# Designing a nanobody against a YCII-related domain-containing protein

Target, a YCII-related domain-containing protein: MFYVLLAHHSPETCPTSHAKTRELLLRMAPEIPGIAGKAGVSIVAGPFVNREHTVVMIVEAERPESVDRFLVESRIPQWNRVHILPSLRMEEVMDEVREAAPLF

Starting nanobody binder, numbered sequentially along the chain: QVQLVESGGGMVQPGGSLRLSCAASGFTFSTYEMSWVRRAPGKGPEWVSSISPYSDLILYADSVKGRFTISRDNAKNTLYLQMNSLKPEDTALYYCAKEDYEDGRITTDWGQGTQVTVSS

Predicted structure:
Amino acid sequence: MFYVLLAHHSPETCPTSHAKTRELLLRMAPEIPGIAGKAGVSIVAGPFVNREHTVVMIVEAERPESVDRFLVESRIPQWNRVHILPSLRMEEVMDEVREAAPLF
Amino acid sequence: QVQLVESGGGMVQPGGSLRLSCAASGFTFSTYEMSWVRRAPGKGPEWVSSISPYSDLILYADSVKGRFTISRDNAKNTLYLQMNSLKPEDTALYYCAKEDYEDGRITTDWGQGTQVTVSS
Repeated sequence: MFYVLLAHHSPETCPTSHAKTRELLLRMAPEIPGIAGKAGVSIVAGPFVNREHTVVMIVEAERPESVDRFLVESRIPQWNRVHILPSLRMEEVMDEVREAAPLF
Repeated sequence: QVQLVESGGGMVQPGGSLRLSCAASGFTFSTYEMSWVRRAPGKGPEWVSSISPYSDLILYADSVKGRFTISRDNAKNTLYLQMNSLKPEDTALYYCAKEDYEDGRITTDWGQGTQVTVSS
């Protein structure tokens, strides 16, 4: 299953504004691929950053516990409030609609 | 009630060493990230170093890398900073800090600080 991860932080907590957050990100960023692999998580897209102070990732995992482990070990929640959005590709939804039996 | 008491400051010559300690009480020390922050005369606070609850992630400011070593003893509720190769620029009031992360924000409890003076 896919998970869209939206990790939002305040301007004062941002790595560009806060020395500790900067050092944390510099230390953890190279480790993210290895942490993902150990947790059983595939990084499909990102991490992306933007002027809205939001880190965006799309990941794939067999179980939601793998996504939780990835987040804890990458320490993203230490400086972000994280929203985890279980997601499907749009064509998967269309296939289900076409295959669904009418209730009548 | 959170209490943080720093000690071990003093006067030393350039190139000298000091070891700072911070005695913590009023919270579960072993579950919190701890930091050292310093304030030089006429300047704002400068983050120095942080250590995770199990010492598995340790961070240093560029200005102190290779000279300072942060450590903790969870059994004694004590945070340490070993400062070697001290420079006049290290002269500051050094604070022990307990940091909480909440909803993308950081909140901090401070000790009263211990003075470090590095001069010829």

All structures and binding outcomes here are computed predictions, not measurements.

## The binder's loops around target Lys20 and Arg75

Does the binder become less sticky when serine 52 changes to proline in CDR2 and tyrosine 101 to lysine in CDR3?

Prediction: Yes, less sticky than the template, meaning the best design so far, here the starting one. Binder Ser52 only grazes target Arg75, while binder Tyr101 hydrogen-bonds to target Lys20 and rests against Gln78. The variant has no reliable pose. Proline may strain the loop, or lysine may repel Lys20, but their effects cannot be separated. Neither change is kept.

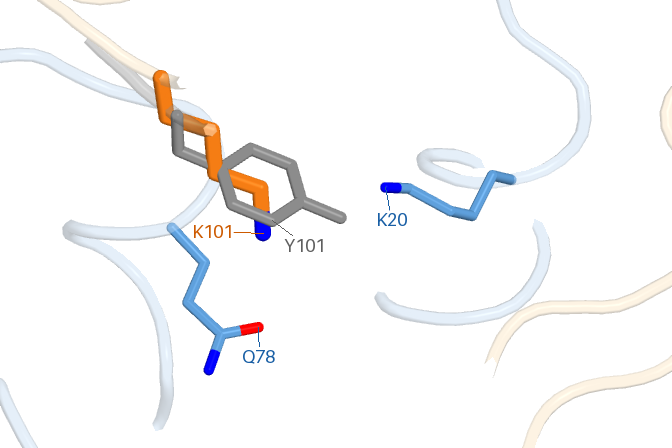
Tyrosine 101 to lysine, with the old side chain gray, the new one orange, and target Lys20 and Gln78 blue. Dashes in these pictures mark polar contacts in a single prediction; the description keeps to bonds found in a majority of the models.

Is changing glutamate 33 to tryptophan in CDR1, with glutamate 99 to glutamine in CDR3, an upgrade or a downgrade?

Prediction: A downgrade, so the template stays. Both glutamates form salt bridges with target Lys20, and both replacements are neutral. The variant cannot be placed with confidence; lost charge pairing is a plausible cause, as is the bulk of tryptophan.

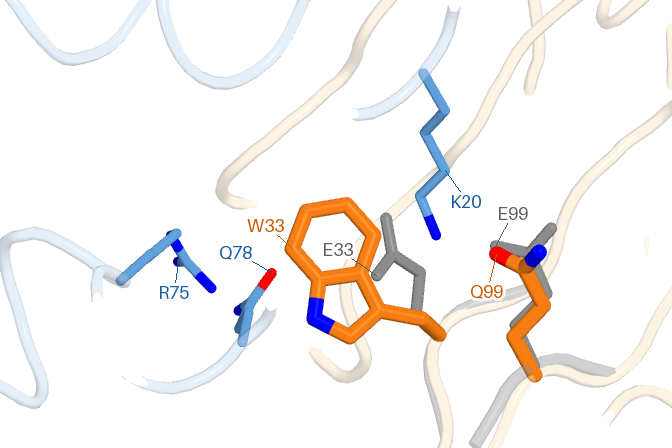
Glutamate 33 to tryptophan and glutamate 99 to glutamine, overlaid on the template's pose, with target Lys20, Arg75 and Gln78.

Is it harmful or helpful to change isoleucine 58 to aspartate in CDR2 along with glutamate 99 to glutamine?

Prediction: Harmful, apparently, and both are dropped. Binder Ile58 only brushes target Arg27, whereas binder Glu99 pairs with target Lys20. The new contacts are uncertain. Both variants carrying Gln99 do worse, which suggests that this charge matters, though neither tests it alone.

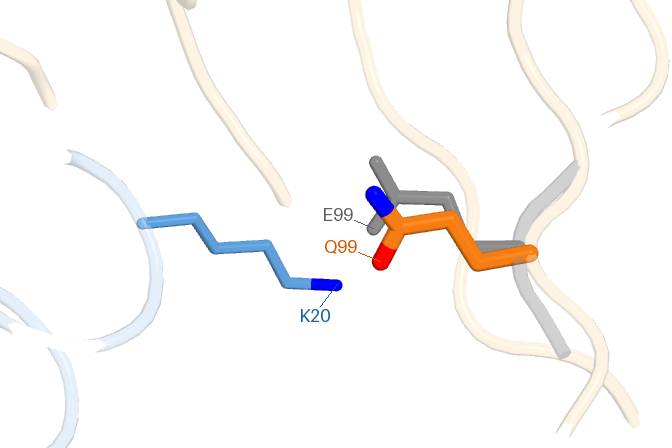
Glutamate 99 to glutamine, overlaid on the template's pose, with target Lys20.

Does changing aspartate 56 to lysine in CDR2 make the variant bind less well than the template?

Prediction: Yes, less well. Binder Asp56 forms a salt bridge with target Arg75, and reversing its charge leaves no dependable pose. Two neighboring positive side chains probably repel each other. Aspartate stays.

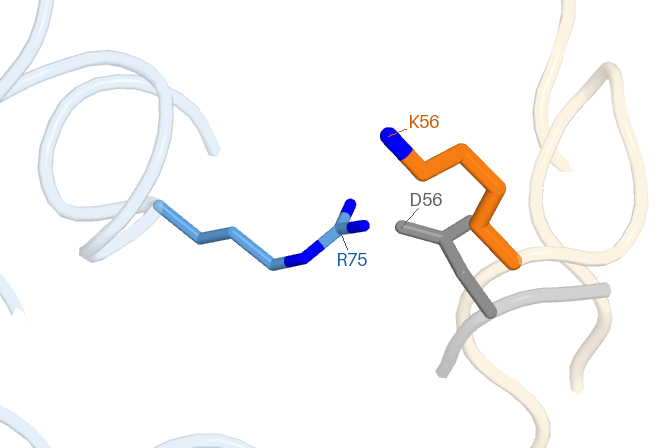
Aspartate 56 to lysine, with target Arg75.

Does the binder become less sticky on changing aspartate 56 to glycine and, in CDR3, glutamate 102 to tyrosine?

Prediction: Yes, less sticky, and the template is unchanged. Glycine cannot make the salt bridge to target Arg75 and may loosen the loop. Binder Glu102 has no consistent target contact to lose, but with the variant's placement unresolved, either change could be responsible.

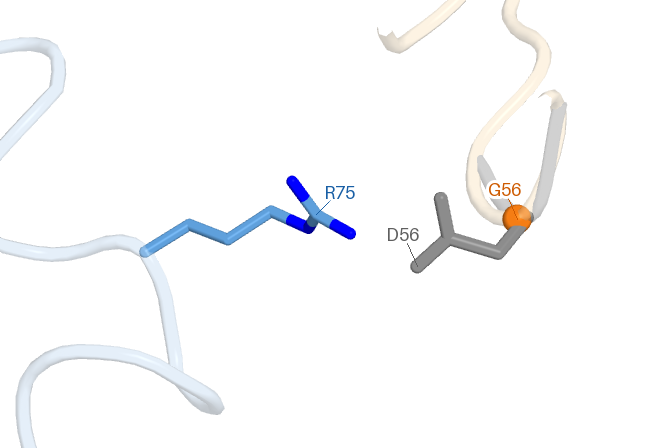
Aspartate 56 to glycine, overlaid on the template's pose, with target Arg75.

## CDR2 along the target helix bearing Arg27

For binding, is leucine 59 to tryptophan an upgrade or a downgrade?

Prediction: A downgrade. Binder Leu59 lies against target Glu23, Leu24 and Arg27, where a leucine and the carbon stems of charged side chains offer a nonpolar surface. Tryptophan yields no trustworthy pose, perhaps because its rigid rings are too large for this spot. It is not kept.

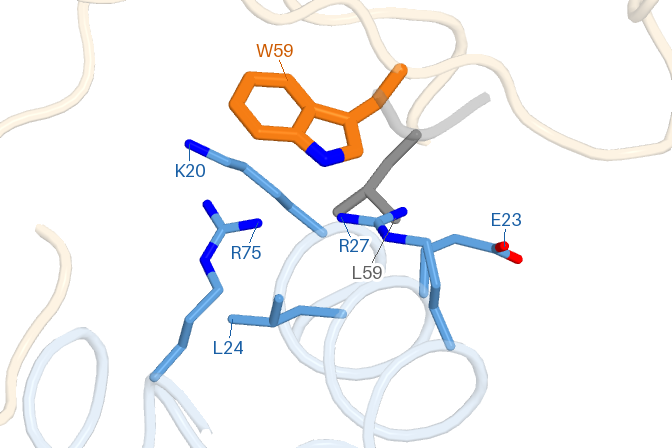
Leucine 59 to tryptophan, with target Lys20, Glu23, Leu24, Arg27 and Arg75.

Is leucine 59 to glycine harmful or helpful?

Prediction: Harmful, apparently, so leucine remains. Glycine has no side chain to cover target Glu23, Leu24 and Arg27, and the binder's position becomes uncertain. Together with the tryptophan result, this suggests a need for a medium-sized nonpolar residue.

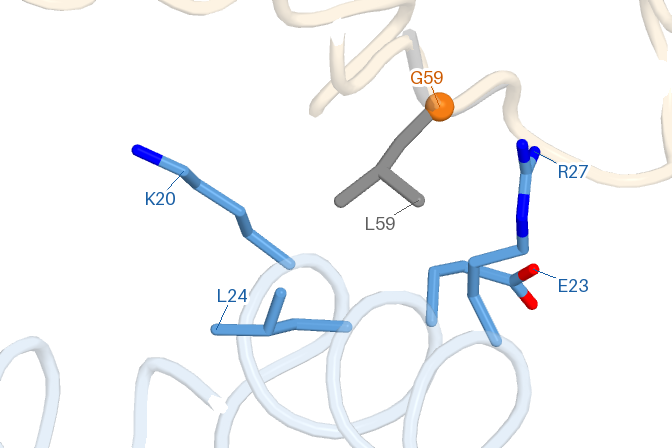
Leucine 59 to glycine, overlaid on the template's pose, with target Lys20, Glu23, Leu24 and Arg27.

Does the leucine 57 to tyrosine variant bind less well than the template?

Prediction: Yes, less well, and it is set aside. Binder Leu57 nestles against target Arg27 and Arg75. Tyrosine can stack on arginine in other settings, but no convincing arrangement emerges here. Its longer, flatter side chain may fit this space poorly.

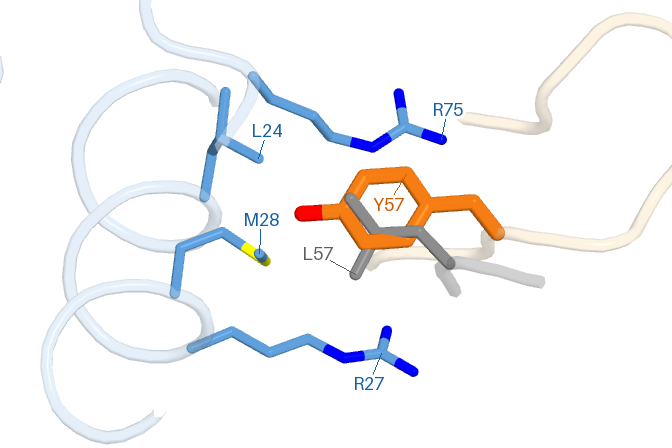
Leucine 57 to tyrosine, with target Leu24, Arg27, Met28 and Arg75.

With leucine 57 to alanine and, in CDR3, isoleucine 106 to threonine, does the binder become less sticky?

Prediction: Yes, less sticky. In the template, Leu57 touches target Arg27 and Arg75, and Ile106 touches target Thr13 and His18. Both replacements offer less nonpolar surface, which may explain why the variant lacks a well-defined pose. Neither is carried forward.

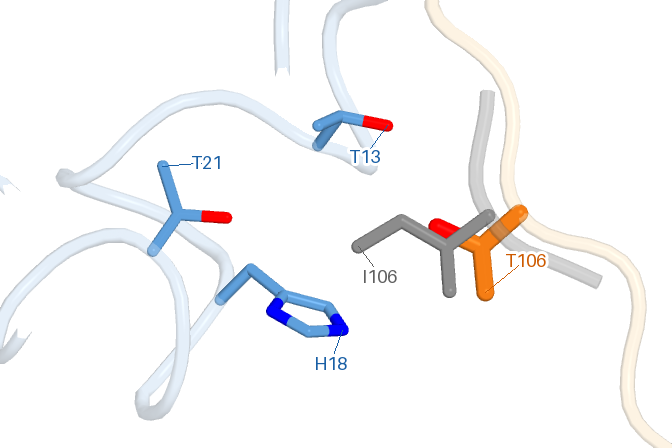
Isoleucine 106 to threonine, with target Thr13, His18 and Thr21.

## CDR3 beside target Ser10, Thr13 and His18

Is isoleucine 106 to tyrosine an upgrade or a downgrade?

Prediction: An upgrade, and this variant becomes the template. Binder Tyr106 keeps isoleucine's contacts with target Thr13 and His18, reaches Lys20, and hydrogen-bonds to Thr21. A ring tipped with a hydroxyl seems to suit this partly polar site, even though binder Ser50 and Glu99 no longer press against target Lys20.

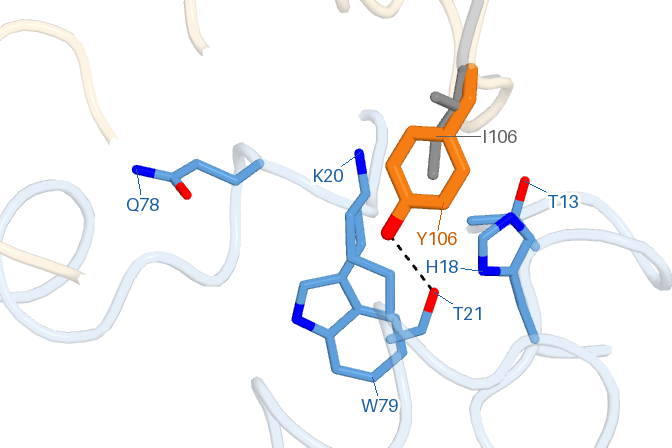
Isoleucine 106 to tyrosine, with target Thr13, His18, Lys20, Thr21, Gln78 and Trp79.

Is it harmful or helpful to change leucine 59 to isoleucine and, in CDR3, arginine 105 to leucine?

Prediction: Harmful, apparently, so the Tyr106 template stands. Binder Ile59 still meets target Glu23, Leu24 and Arg27, and binder Leu105 still meets target Ser10. Binder Leu57 even gains a contact with target Met28. The contacts do not explain the decline.

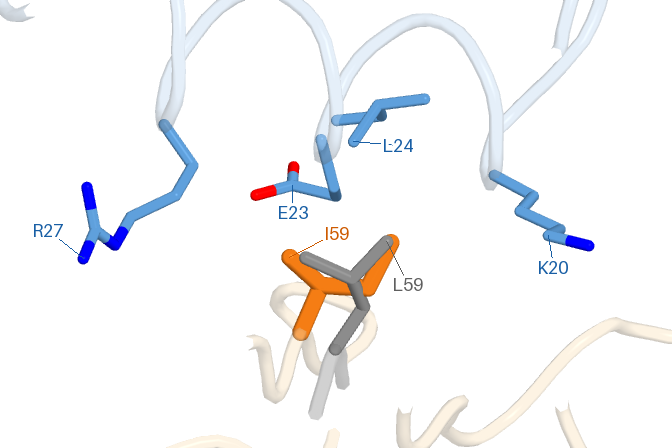
Leucine 59 to isoleucine, with target Lys20, Glu23, Leu24 and Arg27.

## The surface spanning target Lys20, Arg75 and Trp79

With glutamate 33 to aspartate in CDR1 and threonine 108 to aspartate in CDR3, does the variant bind less well than the template?

Prediction: No, it binds far better, and both changes enter the template. Binder Glu33 pairs with target Lys20, but the shorter Asp33 instead forms a salt bridge with target Arg75 and a hydrogen bond to Gln78. Binder Thr108 has no consistent contact, whereas Asp108 takes up a salt bridge with target Lys20.

Elsewhere, binder Glu99 settles back against target Lys20, binder Tyr106 reaches target Trp79, and binder Asp56 loses its bridge to target Arg75. The acids appear better distributed between the two positive residues, though the gain belongs to the pair of changes.

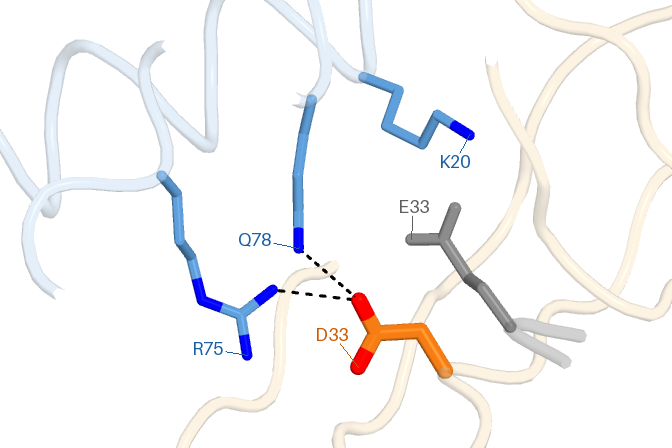
Glutamate 33 to aspartate, with target Lys20, Arg75 and Gln78.

Does aspartate 108 to leucine make the binder less sticky?

Prediction: Yes, far less sticky, so Asp108 is retained. Leucine gives up the salt bridge to target Lys20 and finds no lasting contact. Binder Tyr101 gains a hydrogen bond to that lysine but leaves target Pro77. Binder Asp103 loses its bridge to target Arg81, and binder Gly104 loses a hydrogen bond to target Ser10. The acid at 108 may therefore help position much of CDR3.

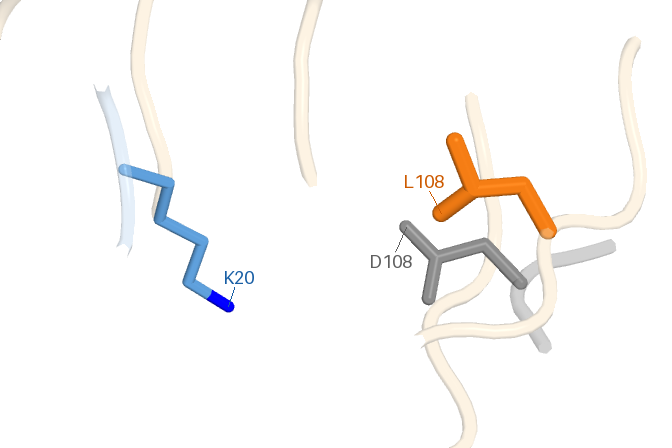
Aspartate 108 to leucine, with target Lys20.

Is leucine 59 to serine, combined with tyrosine 106 to serine, an upgrade or a downgrade?

Prediction: A large downgrade, and both are discarded. The variant has no credible pose. Small, polar serines probably cannot replace either the leucine against target Glu23, Leu24 and Arg27 or the ring against target Thr13, His18, Lys20 and Trp79. Each change's share of the loss is unknown.

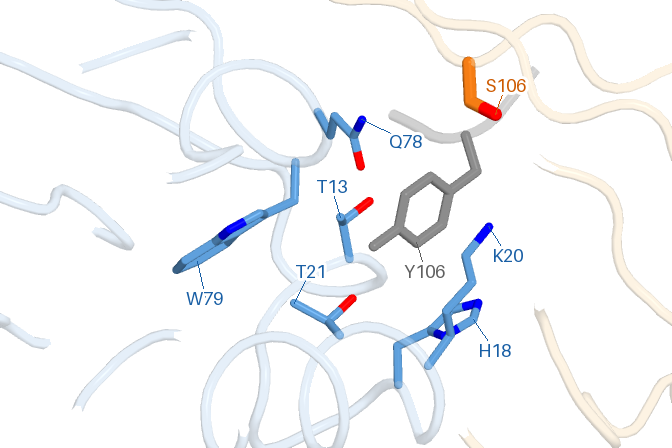
Tyrosine 106 to serine, overlaid on the template's pose, with target Thr13, His18, Lys20, Thr21, Gln78 and Trp79.

Is aspartate 33 to asparagine harmful or helpful?

Prediction: Very harmful, apparently. Binder Asp33 bridges to target Arg75 and hydrogen-bonds to Gln78; with asparagine, the complex cannot be modelled reliably. Asparagine is similar in size and can still form hydrogen bonds, so the missing charge is the likely cause. Asp33 stays.

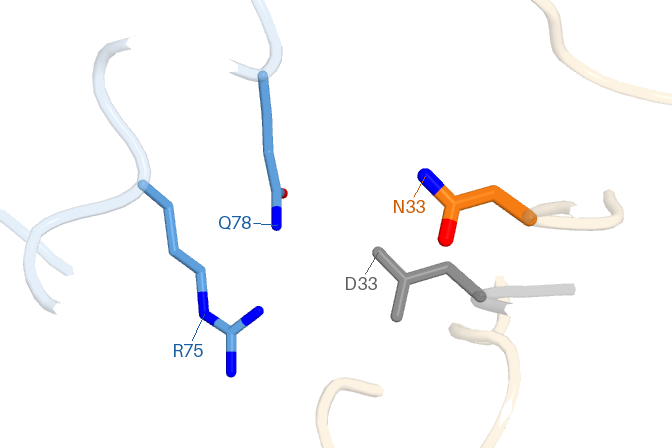
Aspartate 33 to asparagine, with target Arg75 and Gln78.

Does a variant changing aspartate 33 to glutamate and tyrosine 106 to isoleucine bind less well than the template?

Prediction: Yes, far less well, and the template holds. Binder Glu33 keeps the hydrogen bond to target Gln78 but switches from Arg75 to Lys20. Binder Asp108 loses its bridge to that lysine, while binder Asp56 regains target Arg75. Binder Ile106 touches target Thr13 and His18 but lacks tyrosine's contacts with Lys20, Thr21 and Trp79. Asp108 thus seems insufficient alone, perhaps because the longer Glu33 competes for its partner.

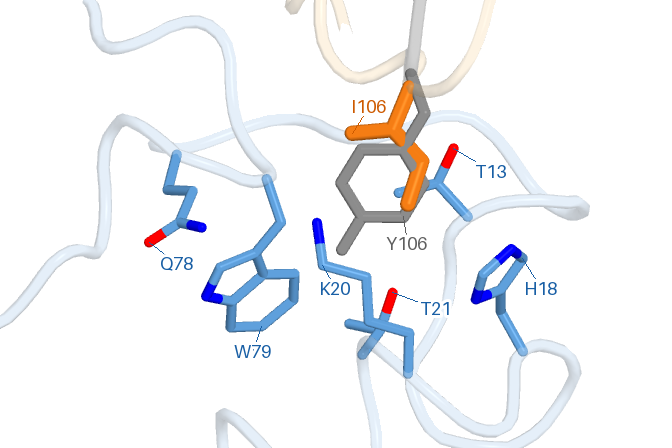
Tyrosine 106 to isoleucine, with target Thr13, His18, Lys20, Thr21, Gln78 and Trp79.

## The CDR3 turn and neighboring loop positions

Does the binder become less sticky with aspartate 103 to alanine and glycine 104 to serine, both in CDR3?

Prediction: Yes, far less sticky, and neither change is kept. Binder Ala103 loses aspartate's salt bridge to target Arg81. Binder Gly104 hydrogen-bonds through its backbone to target Ser10 and Thr13, whereas Ser104 only skims Thr13. Binder Tyr101 also leaves target Gln78, and binder Arg105 leaves target Ser10 and Glu12. The lost charge, a turn that needs glycine's flexibility, or both could account for this.

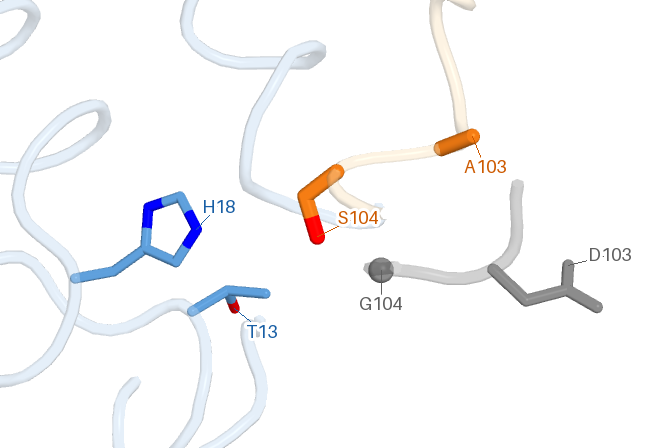
Glycine 104 to serine and aspartate 103 to alanine, with the template overlaid on the variant's pose, beside target Thr13 and His18.

Is threonine 31 to asparagine in CDR1, with aspartate 100 to asparagine in CDR3, an upgrade or a downgrade?

Prediction: Neither; a sideways move that leaves the template in place. Neither position makes a consistent target contact before or after. Binder Asp33 loses its hydrogen bond to target Gln78, suggesting that this bond matters less than its salt bridge.

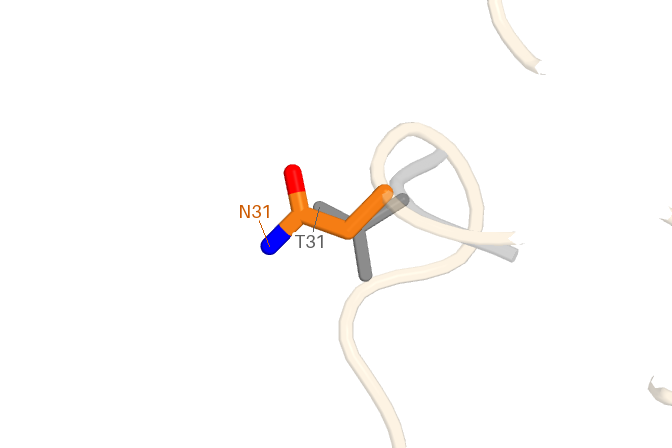
Threonine 31 to asparagine, with no target residue near enough to draw.

## What the target wants from a binder

The best design carries glutamate 33 to aspartate, isoleucine 106 to tyrosine and threonine 108 to aspartate. Its interface is modelled with confidence, and it is predicted to bind far better than the starting nanobody.

Its sequence: QVQLVESGGGMVQPGGSLRLSCAASGFTFSTYDMSWVRRAPGKGPEWVSSISPYSDLILYADSVKGRFTISRDNAKNTLYLQMNSLKPEDTALYYCAKEDYEDGRYTDDWGQGTQVTVSS

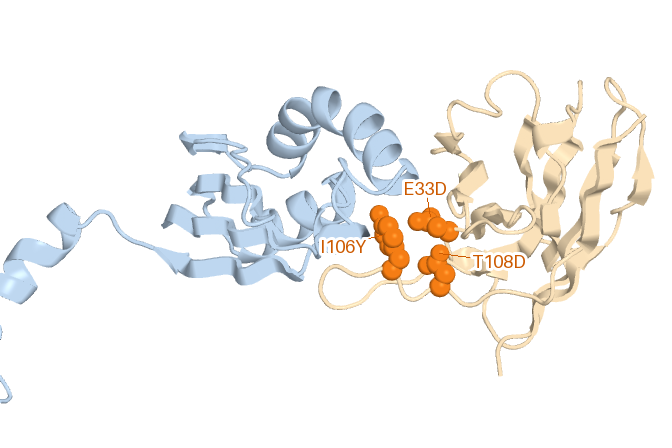
The whole final complex, with the target pale blue, the binder pale orange, and side chains that differ from the start as orange spheres.

The predictions favor well-placed acids facing the target's positive residues: binder Asp33 for target Arg75, binder Glu99 and Asp108 for target Lys20, and binder Asp103 for target Arg81. Placement appears to count for more than overall charge, since the variant neutralizing binder Asp100 fares about the same.

In CDR3, they favor a hydroxyl-bearing ring at 106 that covers the site around target His18 and bonds to Thr21. Binder Tyr101 lies against target Pro77 and Gln78, and binder Gly104 brings the backbone close to target Ser10 and Thr13. In CDR2, they favor medium-sized nonpolar leucines at 57 and 59 beside target Arg27. The binder's framework adds contacts that no variant tests: Trp47 against target Ala19, Lys20 and Glu23, and salt bridges from Asp62 to target Arg22 and from Lys65 to target Glu23.

The predictions argue against neutralizing binder positions 33 or 108, putting a positive charge at 56, placing large rings at 57 or 59, removing the side chain at 59, shrinking Tyr106, or replacing Asp103 and Gly104 together.